The starting design is a 71-residue helical minibinder set against Ribonuclease VapC from an unclassified betaproteobacterium. Every structure and binding outcome here comes from computation, and nothing has been measured.

Target sequence: MATTVERALNRHRLVALDTSVLIYYLEASPTFGKAANAVLRAVARARVAAIASELVLLELLVAPLRKQLQDAADEIELTLTHFPNLTLAPITRSVLLRAAEIRARYELRTPDAIMLATAVESGATLAITNDKTWQKVNECEILLLRDVQA

Starting design: MREKIRELKENGPNFSDEEKIRLYEELLSEAEEREAEADEDSDNPEYKKIYARYILIIESGLREAERAARR

Co-folded model of the target and the binder:
Amino acid sequence: MATTVERALNRHRLVALDTSVLIYYLEASPTFGKAANAVLRAVARARVAAIASELVLLELLVAPLRKQLQDAADEIELTLTHFPNLTLAPITRSVLLRAAEIRARYELRTPDAIMLATAVESGATLAITNDKTWQKVNECEILLLRDVQA
Amino acid sequence: MREKIRELKENGPNFSDEEKIRLYEELLSEAEEREAEADEDSDNPEYKKIYARYILIIESGLREAERAARR
């Protein structure tokens, strides 16, 4: 039987990932780790390509760096930079201008607007998150991790 | 192991395709061994996940190098 992840992803060639998806994957979260893992496994096996903003590095590296755990920080950076079929997109001027439009229209916080602008500018047709406020956005389809069956 | 993976991924032009294949195969064998050892050691569950992720990265690099060698 096809999984909910398989059905959600099969209509898309490029998906965007929110930082929370990467957190759940890296930490093997007991609540959403299975769903995040299913998404990242599909990406690693080239069932779909994924994009995330380089902003995710900032968001993921603060905690290990604050604790002076340099090896952990280096490992996260290596994993995200070289994860198969995952691209970390730069925060360009075009992305920032689009993020401003998105933030103005939907009243999203700046990090969320940058991530959604990255998705739009990159041609991603699906954005994956667990933040319900993203569902207001009309520029692409939104999938909540809580709605995914691994 | 992490530093060698990064070197191969980021400094690929410093290596021939045959060198990359050989080095990735060596890394894959080592990563699989370490992942299996971590799987047997209940005190280190984080290392199993770490090596599993390295295996994904190494396999991707090996496949890319093999494709490049055939072109």
């Amino acid at each position: 039987m096809a999984t909910t992840v398989e059905r959600a992803l099969n209509r898309h060639r490029l998906v965007a990932l929110d930082t929370s998806v990467l957190i759940y994957y890296l930490e093997a979260s007991p609540t959403f780790g299975k769903a995040a893992n299913a998404v990242l496994r599909a990406v690693a096996r080239a069932r779909v390509a994924a994009i995330a903003s380089e902003l995710v590095l900032l968001e993921l590296l603060v905690a290990p760096l604050r604790k002076q755990l340099q090896d952990a920080a280096d490992e996260i950076e290596l994993t995200l930079t070289h994860f198969p079929n995952l691209t970390l997109a730069p925060i360009t001027r075009s992305v920032l201008l689009r993020a401003a439009e998105i933030r103005a229209r939907y009243e999203l916080r700046t990090p969320d607007a940058i991530m959604l602008a990255t998705a739009v500018e990159s041609g991603a047709t699906l954005a994956i998150t667990n933040d319900k406020t993203w569902q207001k956005v009309n520029e692409c389809e939104i999938l909540l991790l809580r709605d995914v069956q691994a | 192991m992490r530093e060698k993976i990064r070197e191969l991924k980021e400094n690929g032009p410093n290596f021939s395709d045959e060198e990359k294949i050989r080095l990735y195969e060596e890394l894959l064998s080592e990563a699989e061994e370490r992942e299996a050892e971590a799987d047997e050691d209940s005190d280190n569950p984080e290392y199993k996940k770490i090596y599993a992720r390295y295996i994904l990265i190494i396999e991707s690099g090996l496949r890319e190098a093999e494709r490049a060698a055939r072109r």

The binder meets the target with its first and third helices. From helix 1, Arg2 and Arg6 form salt bridges with the target's Asp71 and Glu77, while Lys9 and Glu10 meet its His82. Helix 3 runs past the target's Tyr25, Leu26, Glu75 and Leu78 to the loop residues Phe83 and Pro84. Each mutant is built from, and compared with, the best design so far, called the working design. All changes are in the binder.

Problem: In helix 3, Ile50 touches the target's Glu75, Tyr54 its Glu75 and Leu78, and Ser60 its Pro84. What does I50Y+Y54H+S60M do?

Solution: The mutant is strongly disfavored by the calculation and is dropped. It cannot be placed reliably on the target. Added bulk at 50 and 60 may crowd the interface, but no single change can be blamed.

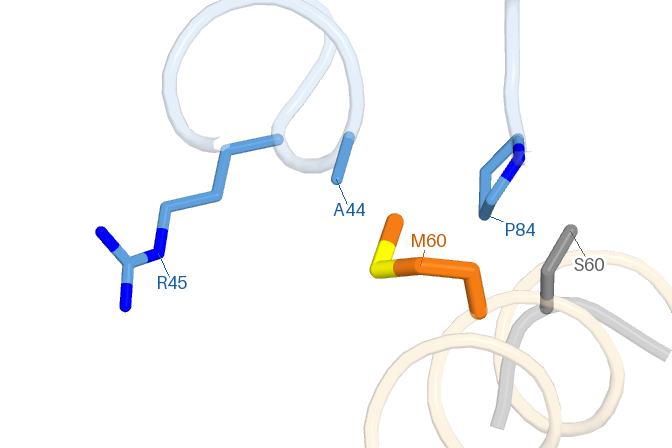
S60M near the target's Ala44, Arg45 and Pro84, with the old side chain gray, the new one orange and target residues blue. Dashes in these pictures mark polar contacts in a single prediction; the text counts only contacts that most of the models share.

Problem: Ile57, in helix 3, rests against the target's His82. How does I57Q fare?

Solution: It comes out far behind in the prediction, with no dependable bound arrangement. Glutamine's polar amide probably substitutes poorly for a compact hydrocarbon against the histidine ring. Ile57 stays.

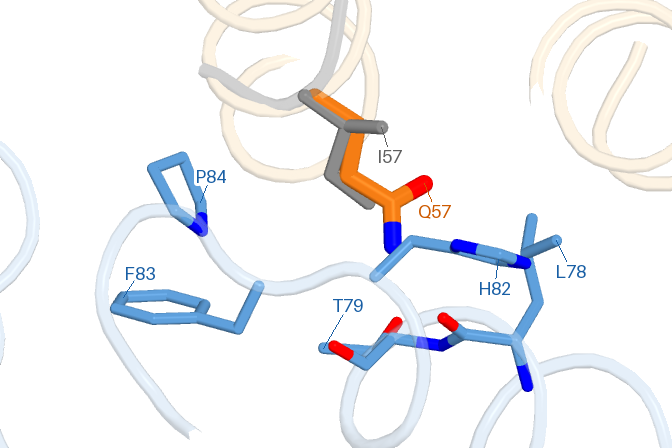
I57Q laid onto the earlier design's pose, with the target's Leu78, Thr79, His82, Phe83 and Pro84.

Problem: What happens when I50V shortens the side chain touching the target's Glu75?

Solution: The prediction is essentially unchanged, and Ile50 is kept. Valine still reaches Glu75, so isoleucine's extra carbon seems to add little.

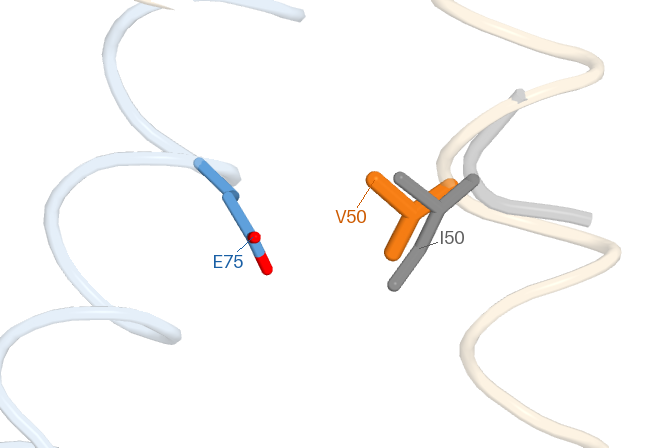
I50V beside the target's Glu75.

Problem: Leu56, in helix 3, contacts the target's Ala44 and Phe83. What is the effect of L56F?

Solution: It is predicted to weaken binding and is set aside. Phenylalanine adds contact with the target's Pro84, and the binder's Tyr47 and Ile50 reach the target's Asp71. However, binder Arg2 loses its salt bridge to Asp71 and its contact with Glu75 and Leu78. The larger ring may shift the whole binder.

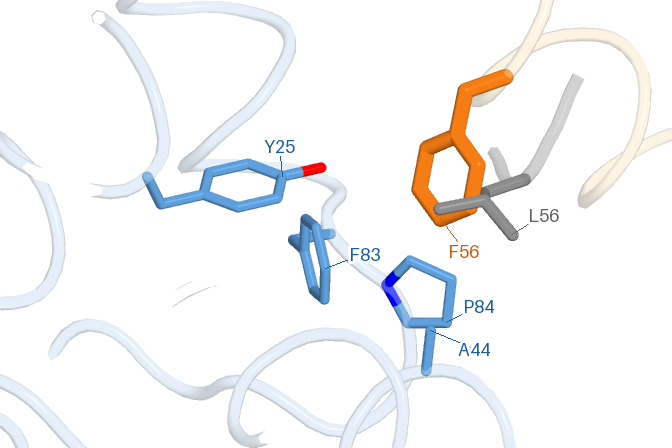
L56F with the target's Tyr25, Ala44, Phe83 and Pro84.

Problem: I57F puts an aromatic ring where isoleucine meets the target's His82. What follows?

Solution: The calculation heavily disfavors it, and its position on the target becomes uncertain. Phenylalanine is hydrophobic but probably too broad for this spot. It is not kept.

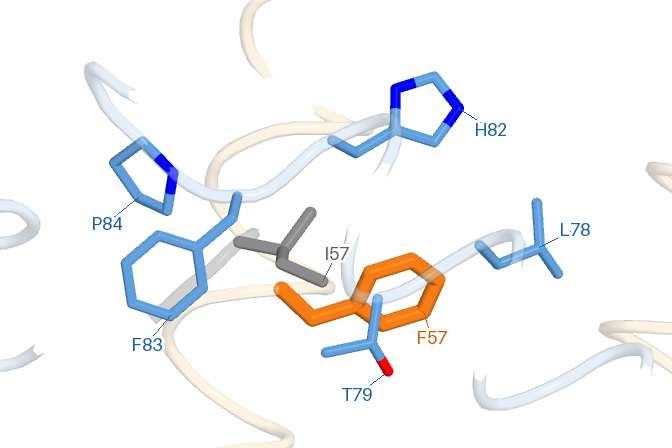
I57F with the target's Leu78, Thr79, His82, Phe83 and Pro84.

Problem: Arg53, in helix 3, lies along the target's Tyr25 and Leu26. How does R53N compare?

Solution: It comes out ahead in the prediction and becomes the working design. Asparagine hydrogen-bonds to Tyr25 and touches both that residue and the target's Thr79. Binder Lys49 leaves the target's Ala28, settles against Tyr25, and hydrogen-bonds to its backbone and to the target's Asn37. A short amide apparently fits here while making room for its neighbor.

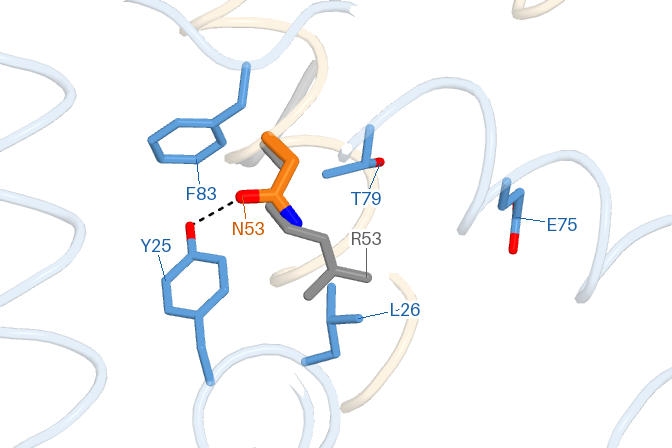
R53N with the target's Tyr25, Leu26, Glu75, Thr79 and Phe83.

Problem: I57L exchanges the isoleucine against the target's His82 for its isomer. Does branching matter?

Solution: The mutant is disfavored by the calculation, so Ile57 remains. Leucine touches the target's Leu78 as well as His82, and binder Tyr54 gains contact with the target's Glu75. But binder Arg2 loses Glu75, and Lys49 loses its hydrogen bond to the target's Asn37. Shape seems to matter even at equal size.

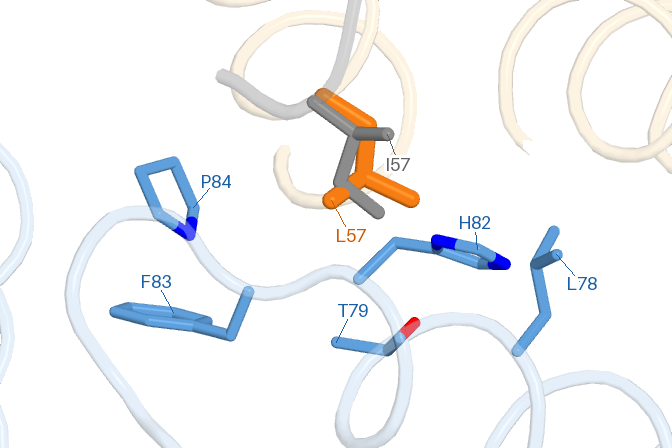
I57L with the target's Leu78, Thr79, His82, Phe83 and Pro84.

Problem: Arg2 now forms salt bridges with the target's Asp71, Asp74 and Glu75, Asn53 bonds to its Tyr25, and the binder's loop residue Ser42 has no steady contact. What does R2S+S42D+N53K do?

Solution: It is predicted to weaken binding greatly and is discarded. No reliable pose emerges. Removing both the arginine's charge and the asparagine's amide could be responsible, though the changes cannot be separated.

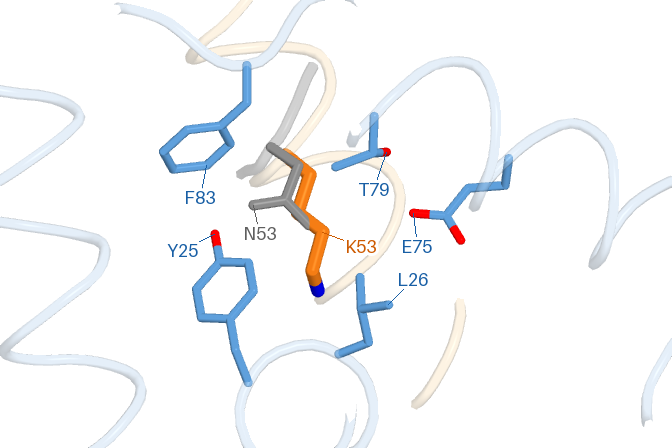
N53K with the target's Tyr25, Leu26, Glu75, Thr79 and Phe83.

Problem: Ser60 sits against the target's Pro84. What comes of S60V?

Solution: The mutant falls behind in the prediction, and serine stays. Valine still touches Pro84, so the contacts do not explain the loss. Its branched side chain may fit less easily or suit the helix less well.

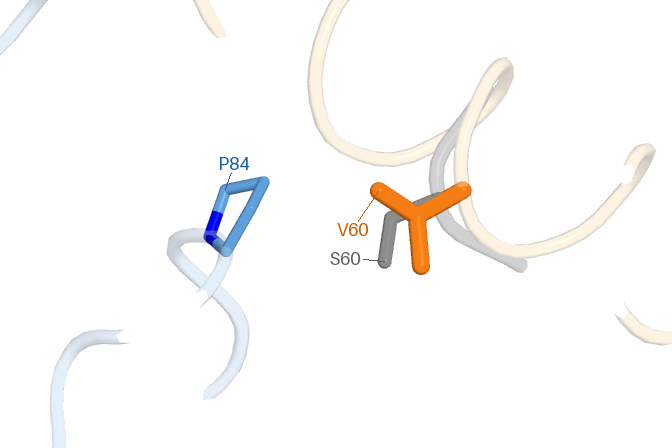
S60V beside the target's Pro84.

Problem: Ile5, in helix 1, and Tyr54 both touch the target's Leu78, while Ile50 touches its Glu75. How does I5G+I50T+Y54M fare?

Solution: It is strongly disfavored by the calculation, lacks a trustworthy placement and is dropped. Glycine removes a side chain and tends to loosen helices, a plausible cause that this combination cannot establish.

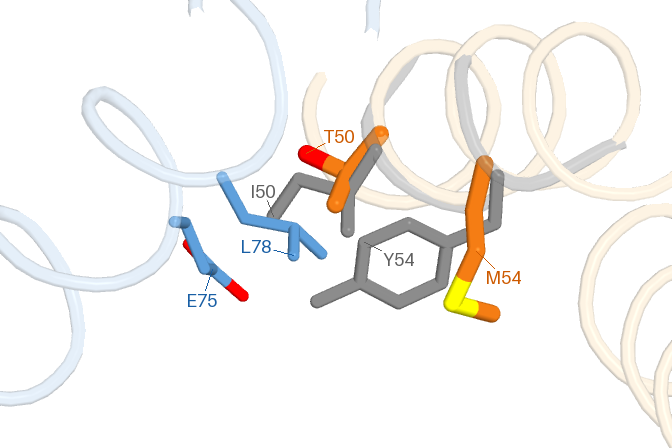
Y54M and I50T laid onto the earlier design's pose, with the target's Glu75 and Leu78.

Problem: Arg2 pairs with the target's acidic patch, Lys9 leans on its His82, and Ile50 on its Glu75. What is the result of R2A+K9H+I50K?

Solution: The mutant comes out behind in the prediction and is not kept. Ala2 only grazes the target's Leu78, His9 retains His82, and Lys50 forms a salt bridge with Glu75. Binder Glu46 reaches the target's Glu27, while Lys49 loses its bond to the target's Tyr25 backbone. The new salt bridge apparently cannot offset the combined losses.

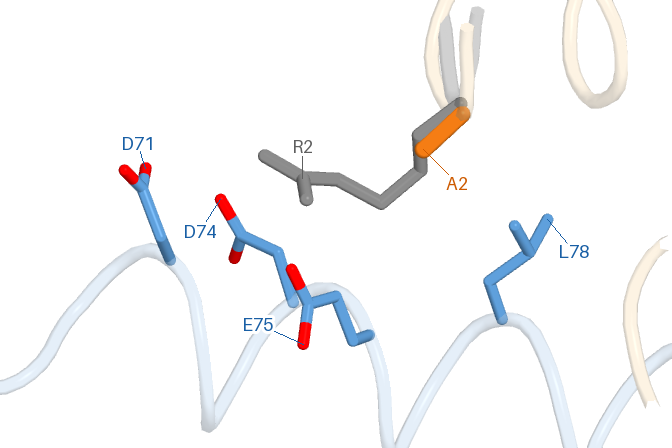
R2A with the target's Asp71, Asp74, Glu75 and Leu78.

Problem: What does I50M, a longer and more flexible replacement, do at the contact with the target's Glu75?

Solution: The calculation rates it about even, and Ile50 stays. Methionine keeps the contact, while binder Arg2 loses its salt bridge to Glu75 at no evident cost.

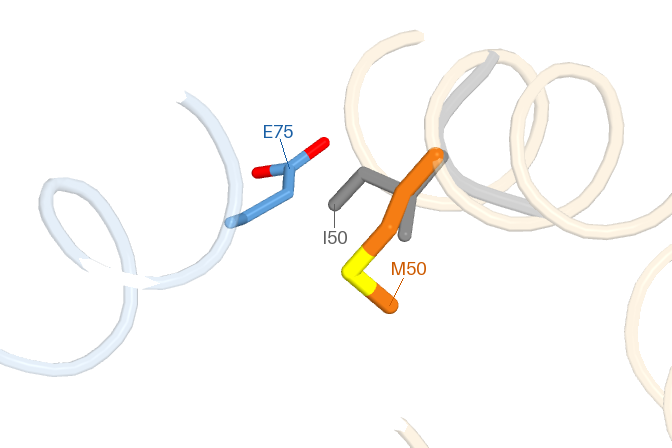
I50M beside the target's Glu75.

Problem: I57T keeps isoleucine's branch point at the contact with the target's His82. What is the outcome?

Solution: Predicted binding weakens sharply, and the binder has no well-defined seat. Threonine is smaller and more polar, so branching alone seems insufficient. Ile57 is retained.

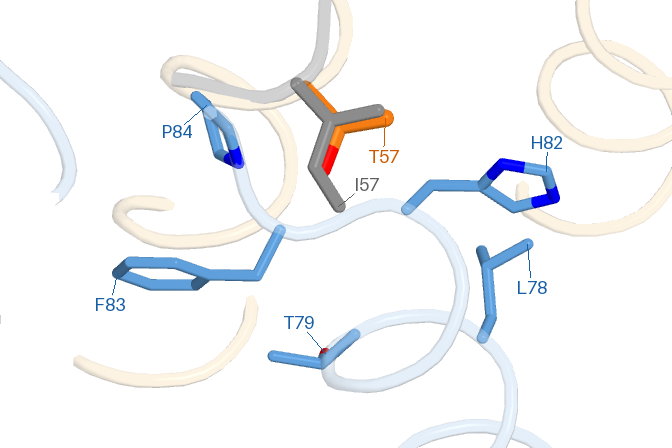
I57T with the target's Leu78, Thr79, His82, Phe83 and Pro84.

Problem: Arg2 bridges to the target's Asp71, Asp74 and Glu75 and also touches its Leu78. How does R2K compare?

Solution: The prediction hardly moves, and arginine stays. Lysine keeps the Asp71 salt bridge and still touches Glu75, suggesting that the full network is dispensable.

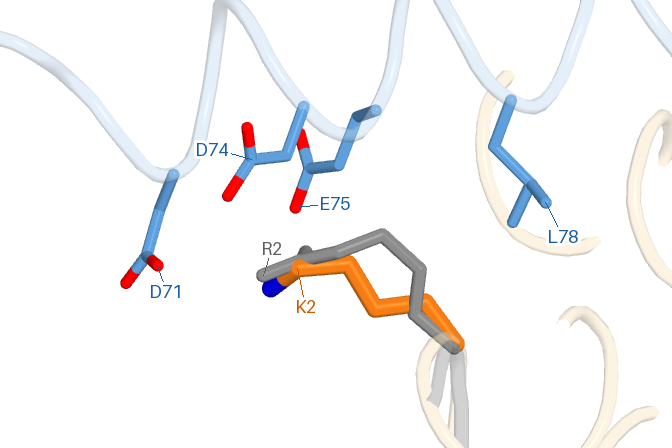
R2K with the target's Asp71, Asp74, Glu75 and Leu78.

Problem: R2L removes the positive charge facing those same target acids. What happens?

Solution: The mutant comes out level in the prediction and is not adopted. Leucine makes no salt bridges but lies against the target's Asp74, Glu75 and Leu78. Covering this surface may serve as well as pairing with its charges.

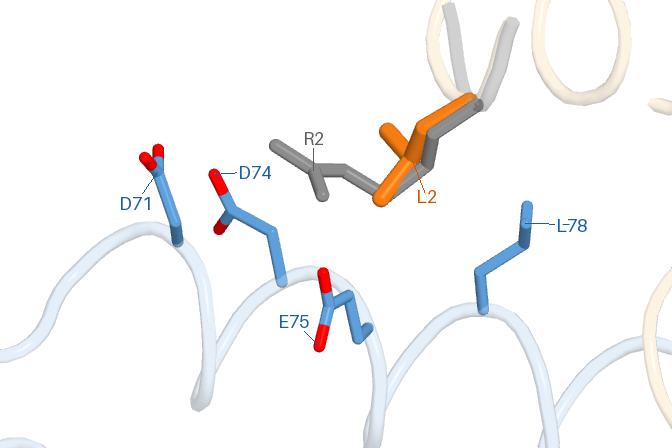
R2L with the target's Asp71, Asp74, Glu75 and Leu78.

Problem: Glu46, in helix 3, has no steady contact with the target. What does E46M do?

Solution: It is favored by the calculation and carried forward. Methionine brushes the target's Leu26 and Glu27. Binder Tyr54 gains contact with the target's Glu75, while Lys49 loses its bond to the target's Tyr25 backbone. With so light a new contact, the benefit may come from removing a negative charge near Glu27.

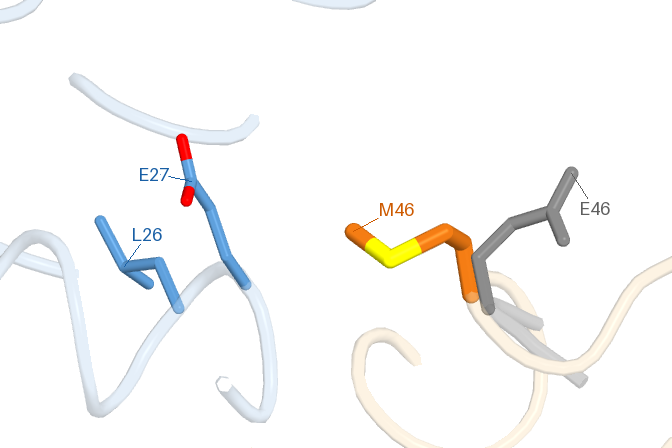
E46M with the target's Leu26 and Glu27.

Problem: The binder's Glu26, in helix 2, makes no steady target contact. Tyr54 hydrogen-bonds to the target's Glu75 and touches its Leu78, and Leu56 meets its Ala44, Phe83 and Pro84. How does E26A+Y54R+L56I fare?

Solution: It is predicted to strengthen binding and becomes the working design. Arg54 forms a salt bridge with Glu75, Ile56 keeps Phe83 and Pro84, and Ala26 stays clear of the target. Binder Lys49 regains its bond to the target's Tyr25 backbone. The new charge pair is a plausible contributor, but the credit belongs to the set.

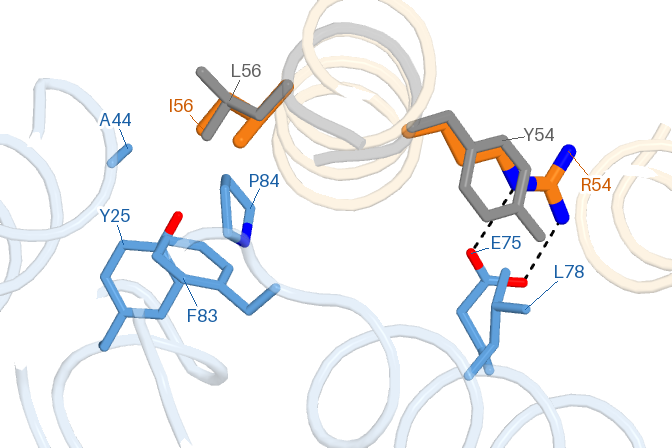
L56I and Y54R with the target's Tyr25, Ala44, Glu75, Leu78, Phe83 and Pro84.

Problem: Arg2 engages the target's acidic patch, Glu10 hydrogen-bonds to its His82, and Ile56 rests on its Phe83 and Pro84. What follows from R2K+E10N+I56V?

Solution: The mutant lands far behind in the prediction and is dropped. Lys2 bridges only to the target's Glu75, Asn10 scarcely reaches His82, and Val56 keeps its partners. Binder Ile57 gains the target's Leu78, but Arg6 loses its salt bridge to Glu77. Since R2K alone was neutral earlier, the other changes or their combination are likelier causes.

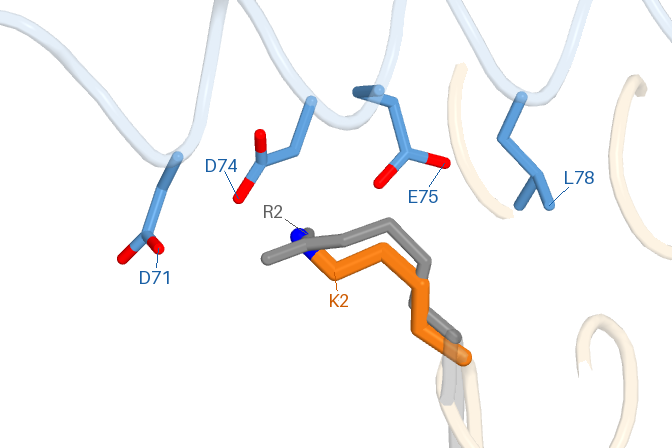
R2K with the target's Asp71, Asp74, Glu75 and Leu78.

Problem: Ile50 still touches the target's Glu75, now alongside Arg54. What does I50M do in this setting?

Solution: The calculation again finds little difference, and isoleucine is kept. Methionine holds the same contact, consistent with a tolerant position.

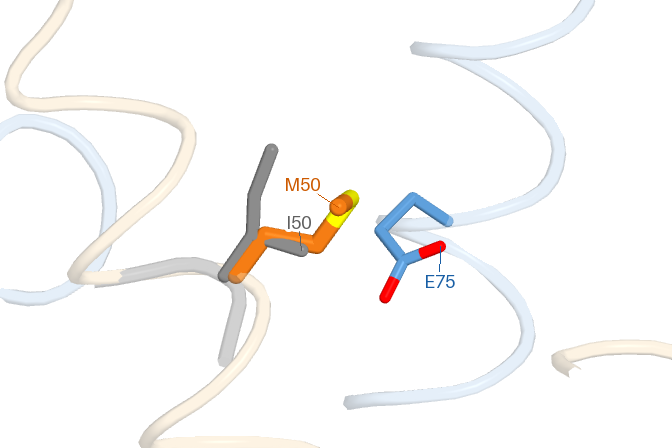
I50M next to the target's Glu75.

The best design overall carries E26A+E46M+R53N+Y54R+L56I. It comes out far ahead of the start in the prediction, with a confidently modelled interface.

Final design: MREKIRELKENGPNFSDEEKIRLYEALLSEAEEREAEADEDSDNPMYKKIYANRIIIIESGLREAERAARR

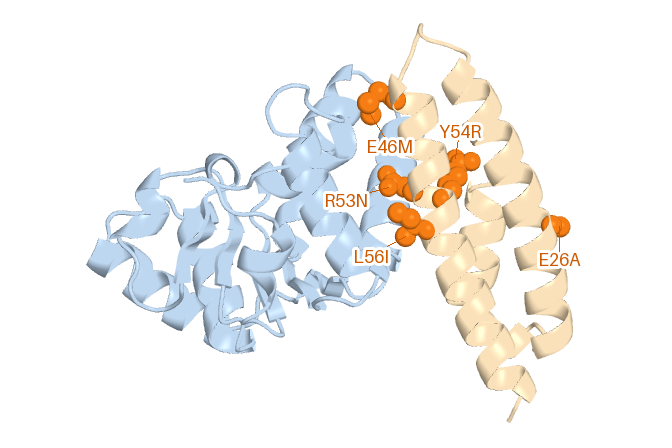
The whole final complex, with the target pale blue, the binder pale orange and side chains that differ from the start as orange spheres.

For this target, the predictions favor isoleucine at binder position 57, against the target's His82. They also favor a short amide at 53 bonding to the target's Tyr25, supported by Lys49, and methionine over glutamate at 46, near the target's Glu27. Along the target's acidic helix, the best model pairs Arg2 with Asp71, Asp74 and Glu75, Arg6 with Glu77, and Arg54 with Glu75, while Glu10 bonds to His82. The benefit of Arg54 was seen only in combination. Position 2 also accepts lysine or leucine, and position 50 valine or methionine.

Beside the target's Phe83 and Pro84, the predictions favor leucine or isoleucine at 56 and serine at 60. They argue against an aromatic ring at 56, valine at 60, and polar, bulkier or differently branched side chains at 57, as well as combined changes that strip contacts from helix 1.